Student: Which surface of the target does the binder cover? The target is the transcription antitermination protein NusB from a Planctomycetota bacterium, and the binder is a 66-residue minibinder.

Target sequence: MSRRSRAREVALQSLYQADLNPGVDPRDRTRFHKGRLRSAELVAFADGLVDGVVRHRDALVAAIDGRAEHWRFSRMAATDRTVLLIAAFELLHTDTPGPVVVDEAIELSRRYGSEASPRFVAGILGRLLADRAVPGQPAPAQG

Starting binder: MSEEEIKEILKKFEKAFEEAIESGEKEEFTIAQFALWQFAFNKEDDYVYEFLDKIEELYDEYFEKQ

The two are predicted to dock like this:
Amino acid sequence: MSRRSRAREVALQSLYQADLNPGVDPRDRTRFHKGRLRSAELVAFADGLVDGVVRHRDALVAAIDGRAEHWRFSRMAATDRTVLLIAAFELLHTDTPGPVVVDEAIELSRRYGSEASPRFVAGILGRLLADRAVPGQPAPAQG
Amino acid sequence: MSEEEIKEILKKFEKAFEEAIESGEKEEFTIAQFALWQFAFNKEDDYVYEFLDKIEELYDEYFEKQ
């Protein structure tokens, strides 16, 4: 597992907790990331994922809902929702290559989801990636 | 919460993970992991963080690649 894959997993854990316990102090999330990651660079990466998901949540939910043919976002399992939020944020707001984002999300869903989760996650994120301007390249930062 | 109380709770988690491994039931393992994440989130404790790492390694050993 790469260092950034590890950081995504830790971000998943803190976002999963936040999804179930609204109103958690953001400083508690950063402390958790520091305890698990041991690198200021990786802590900043995990903080960026979590803060980005929180900041853009409504738009990310809408993007996921628009590409989920059989489920509304609110009816998805909590772990699948969290995986999709992190991945959608990376696809829309960072320069991480799209195929890397999708592969990382599939791996997380294999670990923490049901047997159906990887295919479900791949379908939604594949459509999101295809709707960007250039598949396989990160979208330009949007101001 | 005291270090003794933390260790006692982690012993209960450890038993749940061992039972999931014995039964071969991945879902029982991950349900216990989700509960562990909720417990561990606001514990600033190296023993708790090391326990999380151990459980993730156990998952890889018993469920990731068979």

Tutor: A mostly helical surface rich in arginine. The binder's second helix lies against target Q13, Y16, Q17, F32 and Y112, while its third presents acidic side chains to target R6, R36 and R111. All the structures and binding effects we discuss come from computer prediction, without laboratory measurement. Each trial mutates the working design, meaning the best binder so far.

Student: The first trial is F41A+E56A+D60I. Keep or toss?

Tutor: Toss; predicted binding is far worse, and no reliable complex emerges. Binder F41 normally nestles among target S14, Q17, V24, D28, R29 and F32, while E56 forms salt bridges with target R6 and R36, and D60 with R111. Removing both bulk and complementary charge probably costs too much.

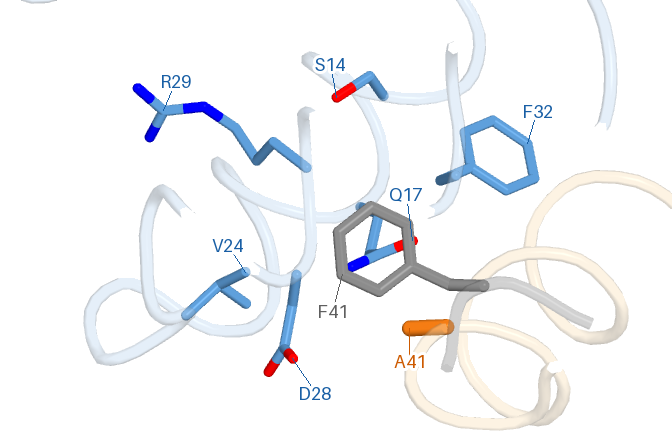
F41A beside target S14, Q17, V24, D28, R29 and F32, with the old side chain gray, the new one orange and target residues blue. In every panel, a dashed line is a polar contact in that particular model; the text goes by what most predictions agree on, which may be fewer bonds.

Student: Does A40L+F41N give stronger binding than the working design?

Tutor: No, predicted binding weakens. In the second helix, L40 only grazes the target, and the small, polar N41 gives up the phenyl ring's packing for a faint touch on target Q17. Salt bridges to target R31 and R111 also disappear.

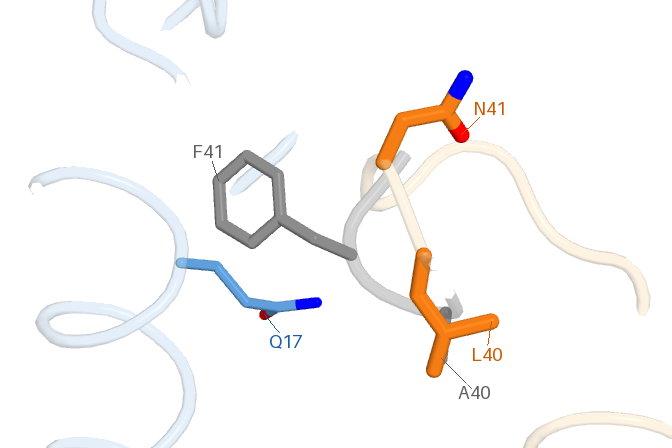
F41N and A40L near target Q17, with the old binder laid onto the new pose.

Student: Is binding impaired by F34I+D53I+E56G?

Tutor: Yes, severely in the prediction, which cannot place the binder with confidence. Binder F34 loses the ring that rests on target Y16, T79 and Y112. Both acids facing target R6 and R36 go too, and glycine may loosen the third helix.

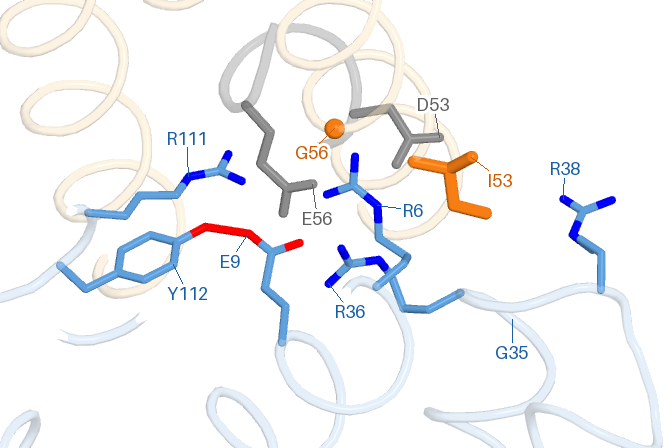
E56G and D53I with target R6, E9, R36 and R38.

Student: Keep or toss K11E+E56D+Y59F?

Tutor: Keep; modelled binding improves, so all three enter the working design. The shorter D56 retains its salt bridges to target R6 and R36 and now packs against R6. F59 trades a hydrogen bond to the target R111 backbone for added packing on Y112. E11, in the first helix, makes no lasting contact. A snugger third helix may explain the gain, though binder F41 loses some packing.

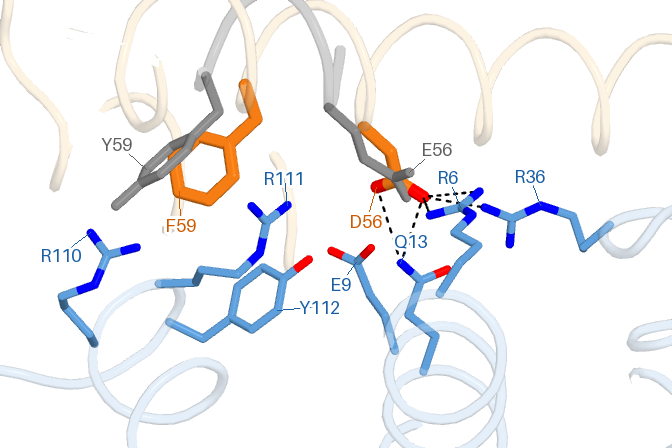
E56D and Y59F with target R6, R36, R111 and Y112.

Student: Does F34L+F41I+D53P strengthen binding?

Tutor: No, predicted binding falls sharply, with no trustworthy arrangement. Aliphatic side chains replace the binder's rings against target Y16 and Q17. Proline removes the salt bridges to target R6 and R36 and may distort the third helix, but the blame cannot be divided.

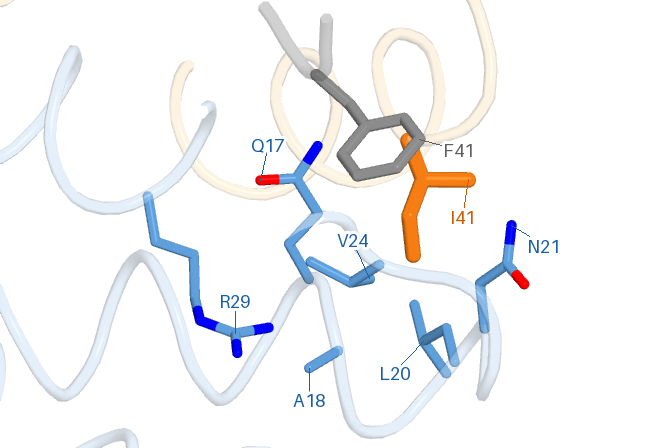
F41I near target Q17, N21 and V24.

Student: Does binding suffer with Q38W+F41Y+Y49F?

Tutor: Yes, heavily, according to the model. W38 moves from target Y16 and L20 to Q17, Y41 reaches target S14, R29 and F32, and F49 keeps the tyrosine's partners. Elsewhere, binder L52 leaves target F32 and D53 swaps target R6 for R38. The larger rings may shift the fit, though the contacts hardly explain such a drop.

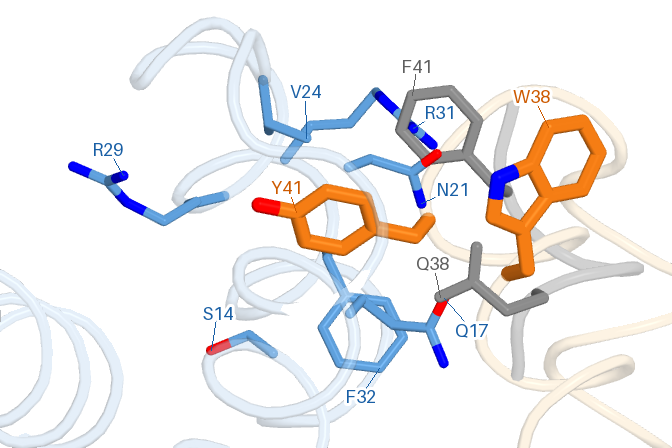
F41Y and Q38W near target S14, Q17, R29 and F32, with the old binder laid onto the new pose.

Student: What about F41A+D56L: keep or toss?

Tutor: Toss; computed binding is much worse, and the binder's position becomes uncertain. Alanine offers little to target Q17, N21 and V24. Leucine is about aspartate's size, but can neither pair with target R6 and R36 nor hydrogen-bond to Q13.

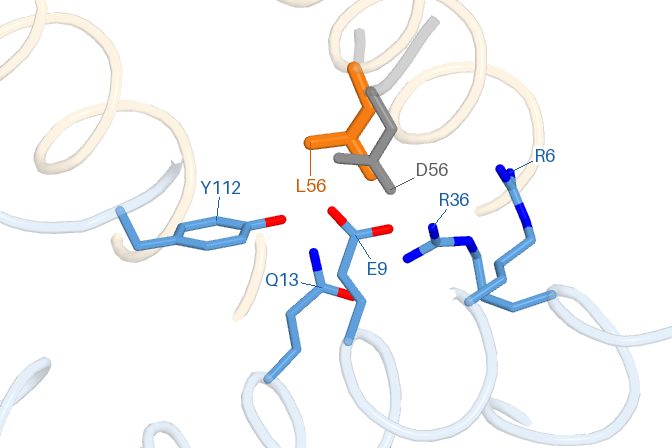
D56L with target R6, E9, Q13 and R36.

Student: Is binding stronger with F41Y+D53E?

Tutor: No, it is predicted to be far weaker. Y41 hydrogen-bonds to target S14 and packs broadly, and E53 still bridges to target R6 and R36. However, binder W37 loses target L12 and Y16, and L52 loses F32. Perhaps these slightly longer side chains push their neighbors away.

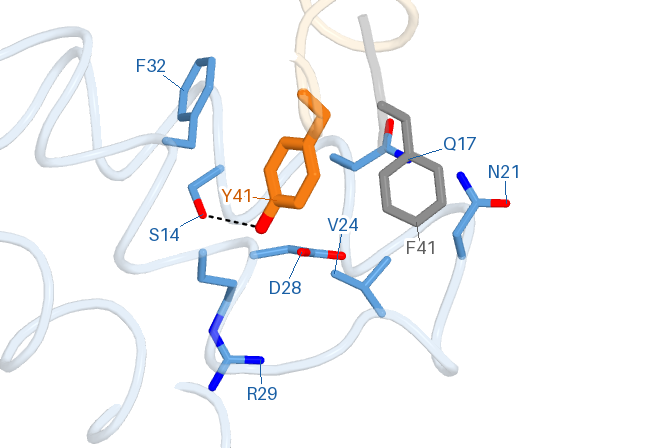
F41Y among target S14, Q17, V24, D28, R29 and F32.

Student: Does A40N+F41E+D56Q impair binding?

Tutor: Yes, greatly in the model, which finds no convincing complex. N40 adds polarity near target Q17, and E41 puts a charge where a ring packs against target V24. Q56 can still form hydrogen bonds, but lacks the negative charge that suits target R6 and R36.

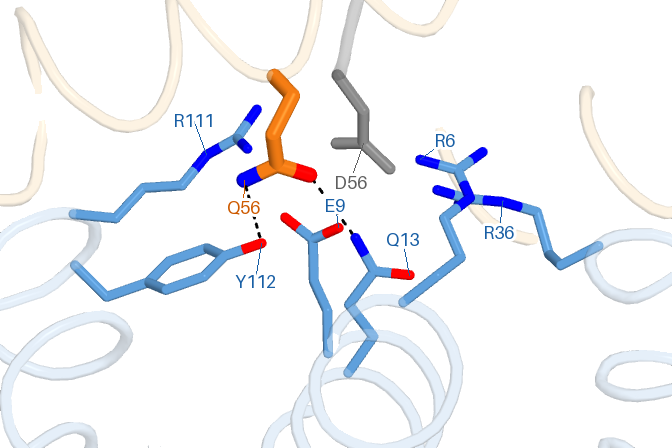
D56Q with target R6, E9, Q13 and R36.

Student: Would you keep or toss K26W+W37G+D60Y?

Tutor: Toss; predicted binding collapses, leaving no dependable pose. The binder gives up K26, which hydrogen-bonds to the backbone of target R110 and R111, and D60, which pairs with R111. Glycine also removes the indole lying against target L12, Q13, Y16 and Y112, probably leaving a gap.

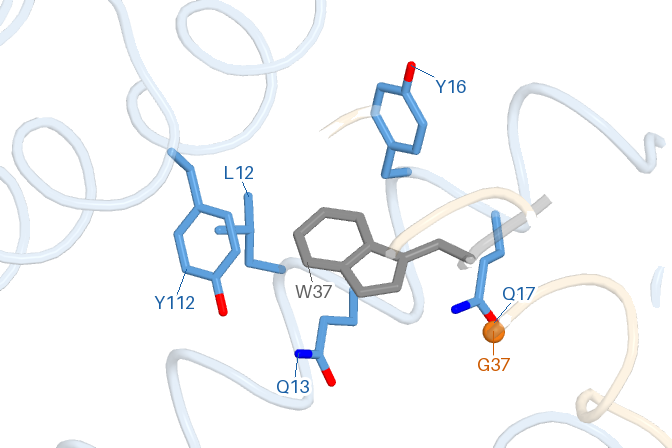
W37G with target L12, Q13, Y16, Q17 and Y112.

Student: Does Q33F+F34A+E44M bring stronger binding?

Tutor: No, modelled binding weakens greatly. F33 gains packing on target Y112, but A34 loses T79 and Y112, retaining only Y16. In the binder's loop, M44 touches target D28 and R31 without the salt bridge. The new ring apparently cannot offset those losses.

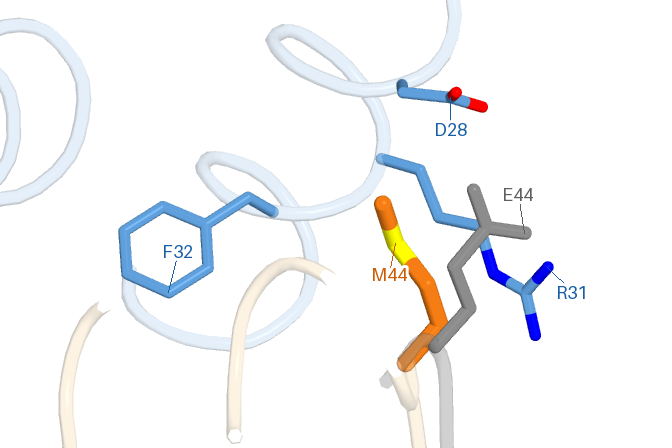
E44M with target D28, R31 and F32.

Student: Is binding harmed by Q38N+A40F?

Tutor: Yes, the predicted loss is large, and no placement is credible. Asparagine shortens a side chain resting on target Y16 and L20, while phenylalanine adds bulk where alanine just brushes target Q17. Crowding is possible, but there are no reliable new contacts to check.

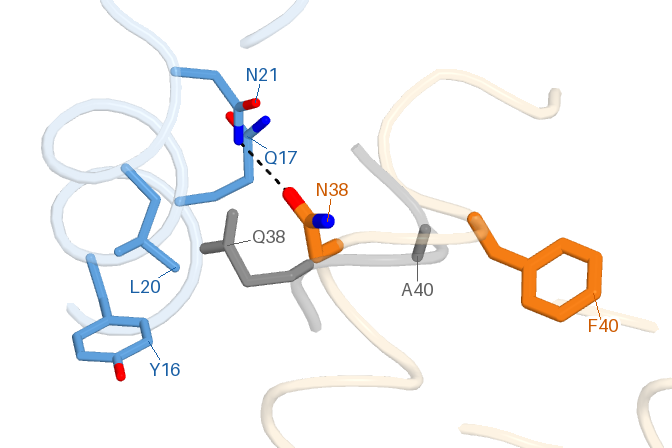
Q38N and A40F near target Y16, Q17, L20 and N21.

Student: T30V+W37F: keep or toss?

Tutor: Keep; predicted binding improves, and both join the working design. Swapping threonine's hydroxyl for a methyl lets V30 pack against target Y112. F37 retains only target Q13 from tryptophan's partners, yet binder F41 regains target S14, D28 and R29. The smaller ring may let the second helix settle better, though neither mutation is tested alone.

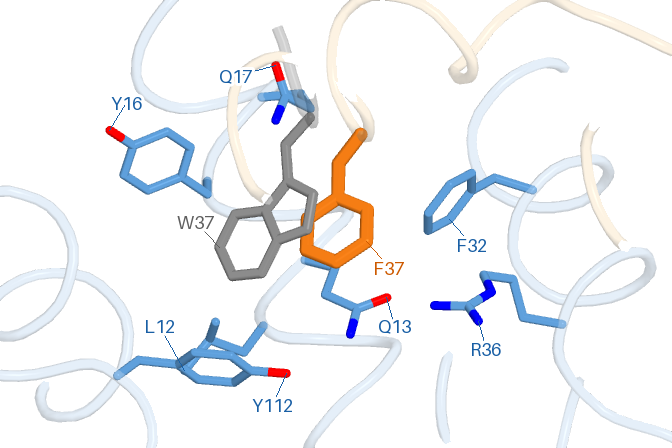
W37F with target L12, Q13, Y16, Q17 and Y112.

Student: Does V30A+D56Y+D60W bind more strongly than that?

Tutor: No, computed binding is far weaker, with no well-defined complex. Alanine trims the side chain touching target Y112, and bulky rings replace the acids paired with target R6, R36 and R111. Aromatics can stack against arginine, but here they seem a poor substitute for charge.

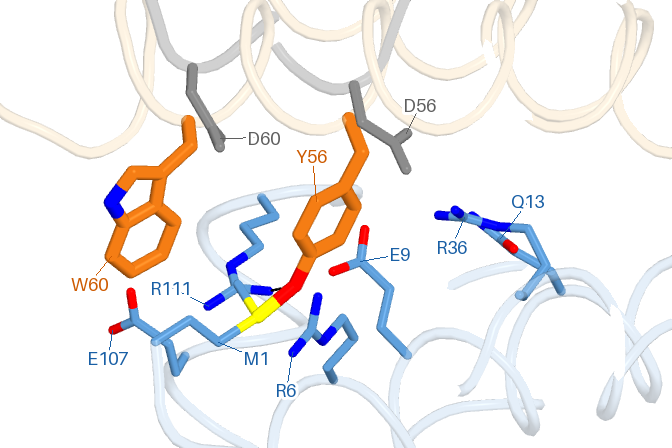
D56Y and D60W with target R6, R36 and R111.

Student: Is binding impaired by K26R+K43L+E44I?

Tutor: Yes, in the prediction. R26 preserves the hydrogen bonds to the backbone of target R110 and R111. In the loop, L43 makes no steady contact, and I44 touches target R31 but cannot form a salt bridge. That missing charge pair is a plausible cause, as is binder L52 losing target F32.

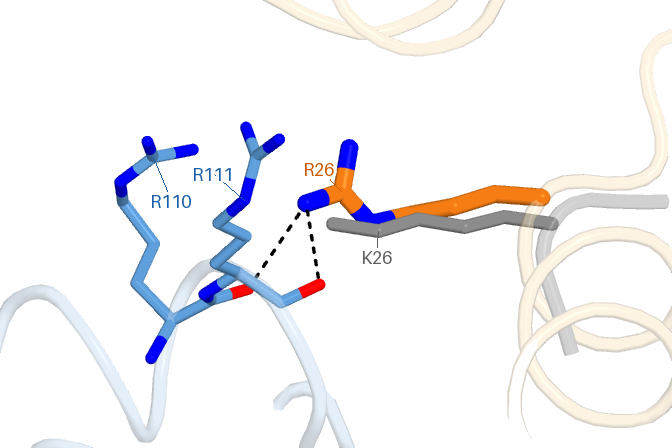
K26R beside target R110 and R111.

Student: Keep or toss F41W+E44D?

Tutor: Toss; modelled binding worsens. W41 meets the same target residues as phenylalanine, and D44 retains both its packing and its salt bridge with target R31. The contacts do not explain this result.

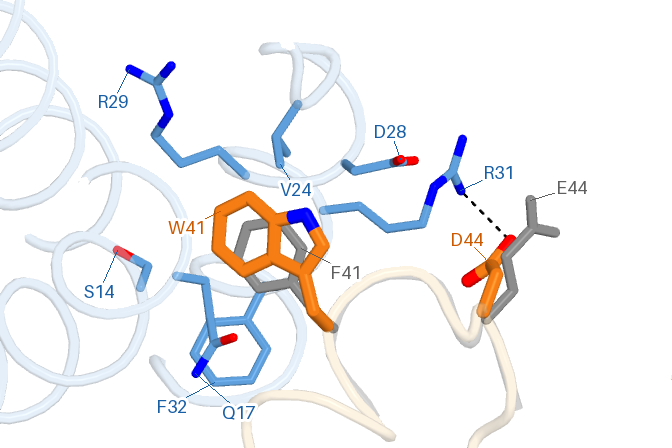
F41W and E44D with target S14, Q17, R29, R31 and F32.

Student: Does L52I+D53E+E64K yield stronger binding?

Tutor: No, binding is expected to weaken. Along the third helix, I52 loses target F32, and E53 keeps target R6 and R36 but loses R38. K64 avoids the like charge of target E107, yet forfeits salt bridges to R110 and R111. A poorer charge match and thinner packing may both contribute.

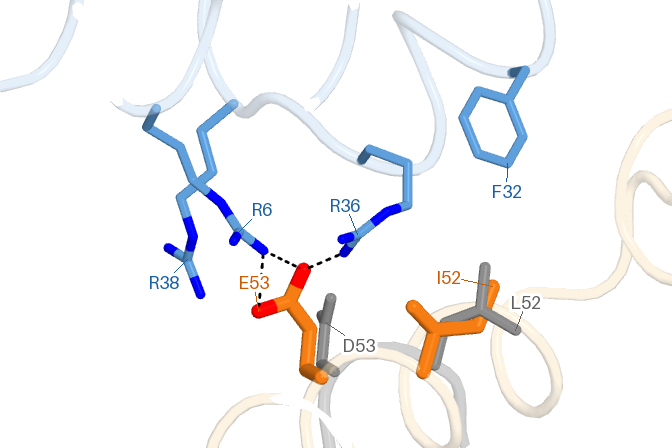
D53E and L52I with target R6, F32, R36 and R38.

Student: Does Q38G+F41I+F63L hurt binding?

Tutor: Not at all; predicted binding is enhanced, and all three are carried forward. G38 scarcely meets target Q17, I41 packs only against target S14 and F32, and L63 grazes target R111. Meanwhile, binder K26 gains a hydrogen bond to the target G113 backbone, and the backbone of binder F34 gains one to target Q17. Less bulk may allow a closer approach. F41I also appears in the trial containing D53P, so its company evidently matters.

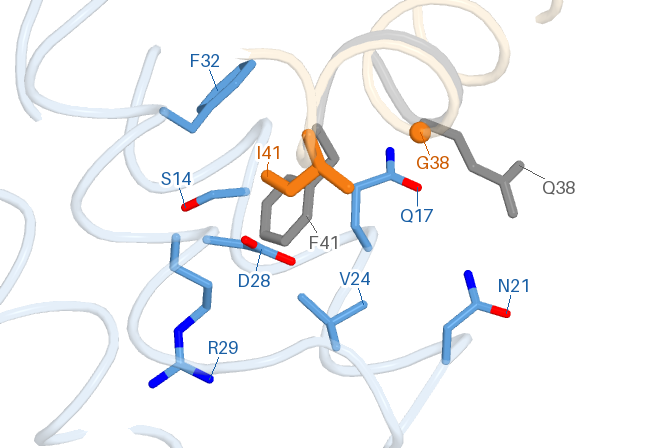
F41I and Q38G with target S14, Q17 and F32.

Student: And F34M+L52R+F59Y, keep or toss?

Tutor: Toss; predicted binding drops steeply, and the docking becomes unreliable. Flexible methionine replaces the ring against target Y16, T79 and Y112. R52 brings positive charge beside target R36, where repulsion is likely, and Y59 restores a hydroxyl near target R111.

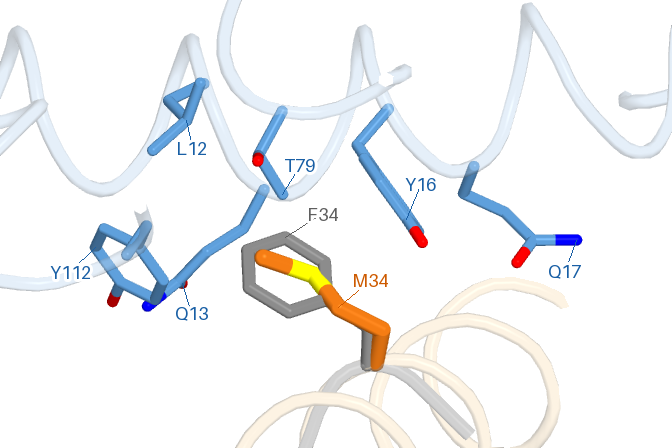
F34M with target Y16, Q17, T79 and Y112.

Student: Which design comes out best overall?

Tutor: The one carrying K11E+T30V+W37F+Q38G+F41I+E56D+Y59F+F63L. It is predicted to bind far better than the starting binder, with a confidently modelled interface.

Its sequence: MSEEEIKEILEKFEKAFEEAIESGEKEEFVIAQFALFGFAINKEDDYVYEFLDKIDELFDEYLEKQ

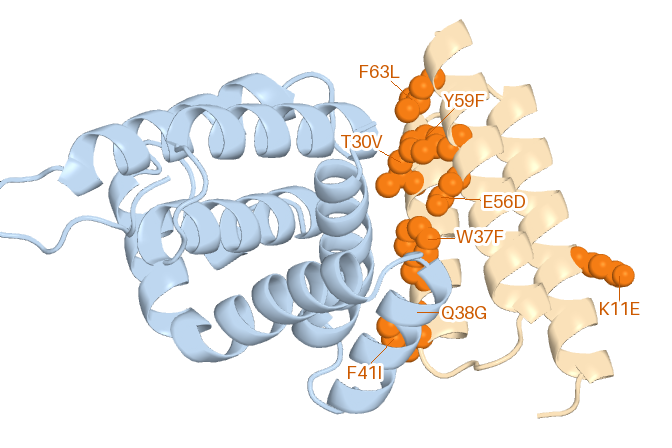
The final complex, with the target pale blue, the binder pale orange and side chains that differ from the start as orange spheres.

Student: So what does this target want from a binder?

Tutor: The predictions favor acids facing its arginines: binder D53 and D56 for target R6 and R36, D60 for R111, and E44 for R31. Binder K26 supplies hydrogen bonds to the target backbone around R110.

They also favor moderately sized, nonpolar packing. Binder V30, F34 and F59 gather around target Y112, with F34 also covering Y16. Binder F37 rests on target Q13, while I41, Y49 and L52 meet target F32. Position 38 can do without a side chain in this setting.

The predictions argue against neutralizing those acids, lengthening D53, replacing F34, placing positive charge or proline opposite target R36, and enlarging position 40. At position 41, phenylalanine and isoleucine both feature in improved designs, whereas alanine, polar residues and larger rings appear only in poorer ones. Because every trial combines mutations, these preferences remain inferences.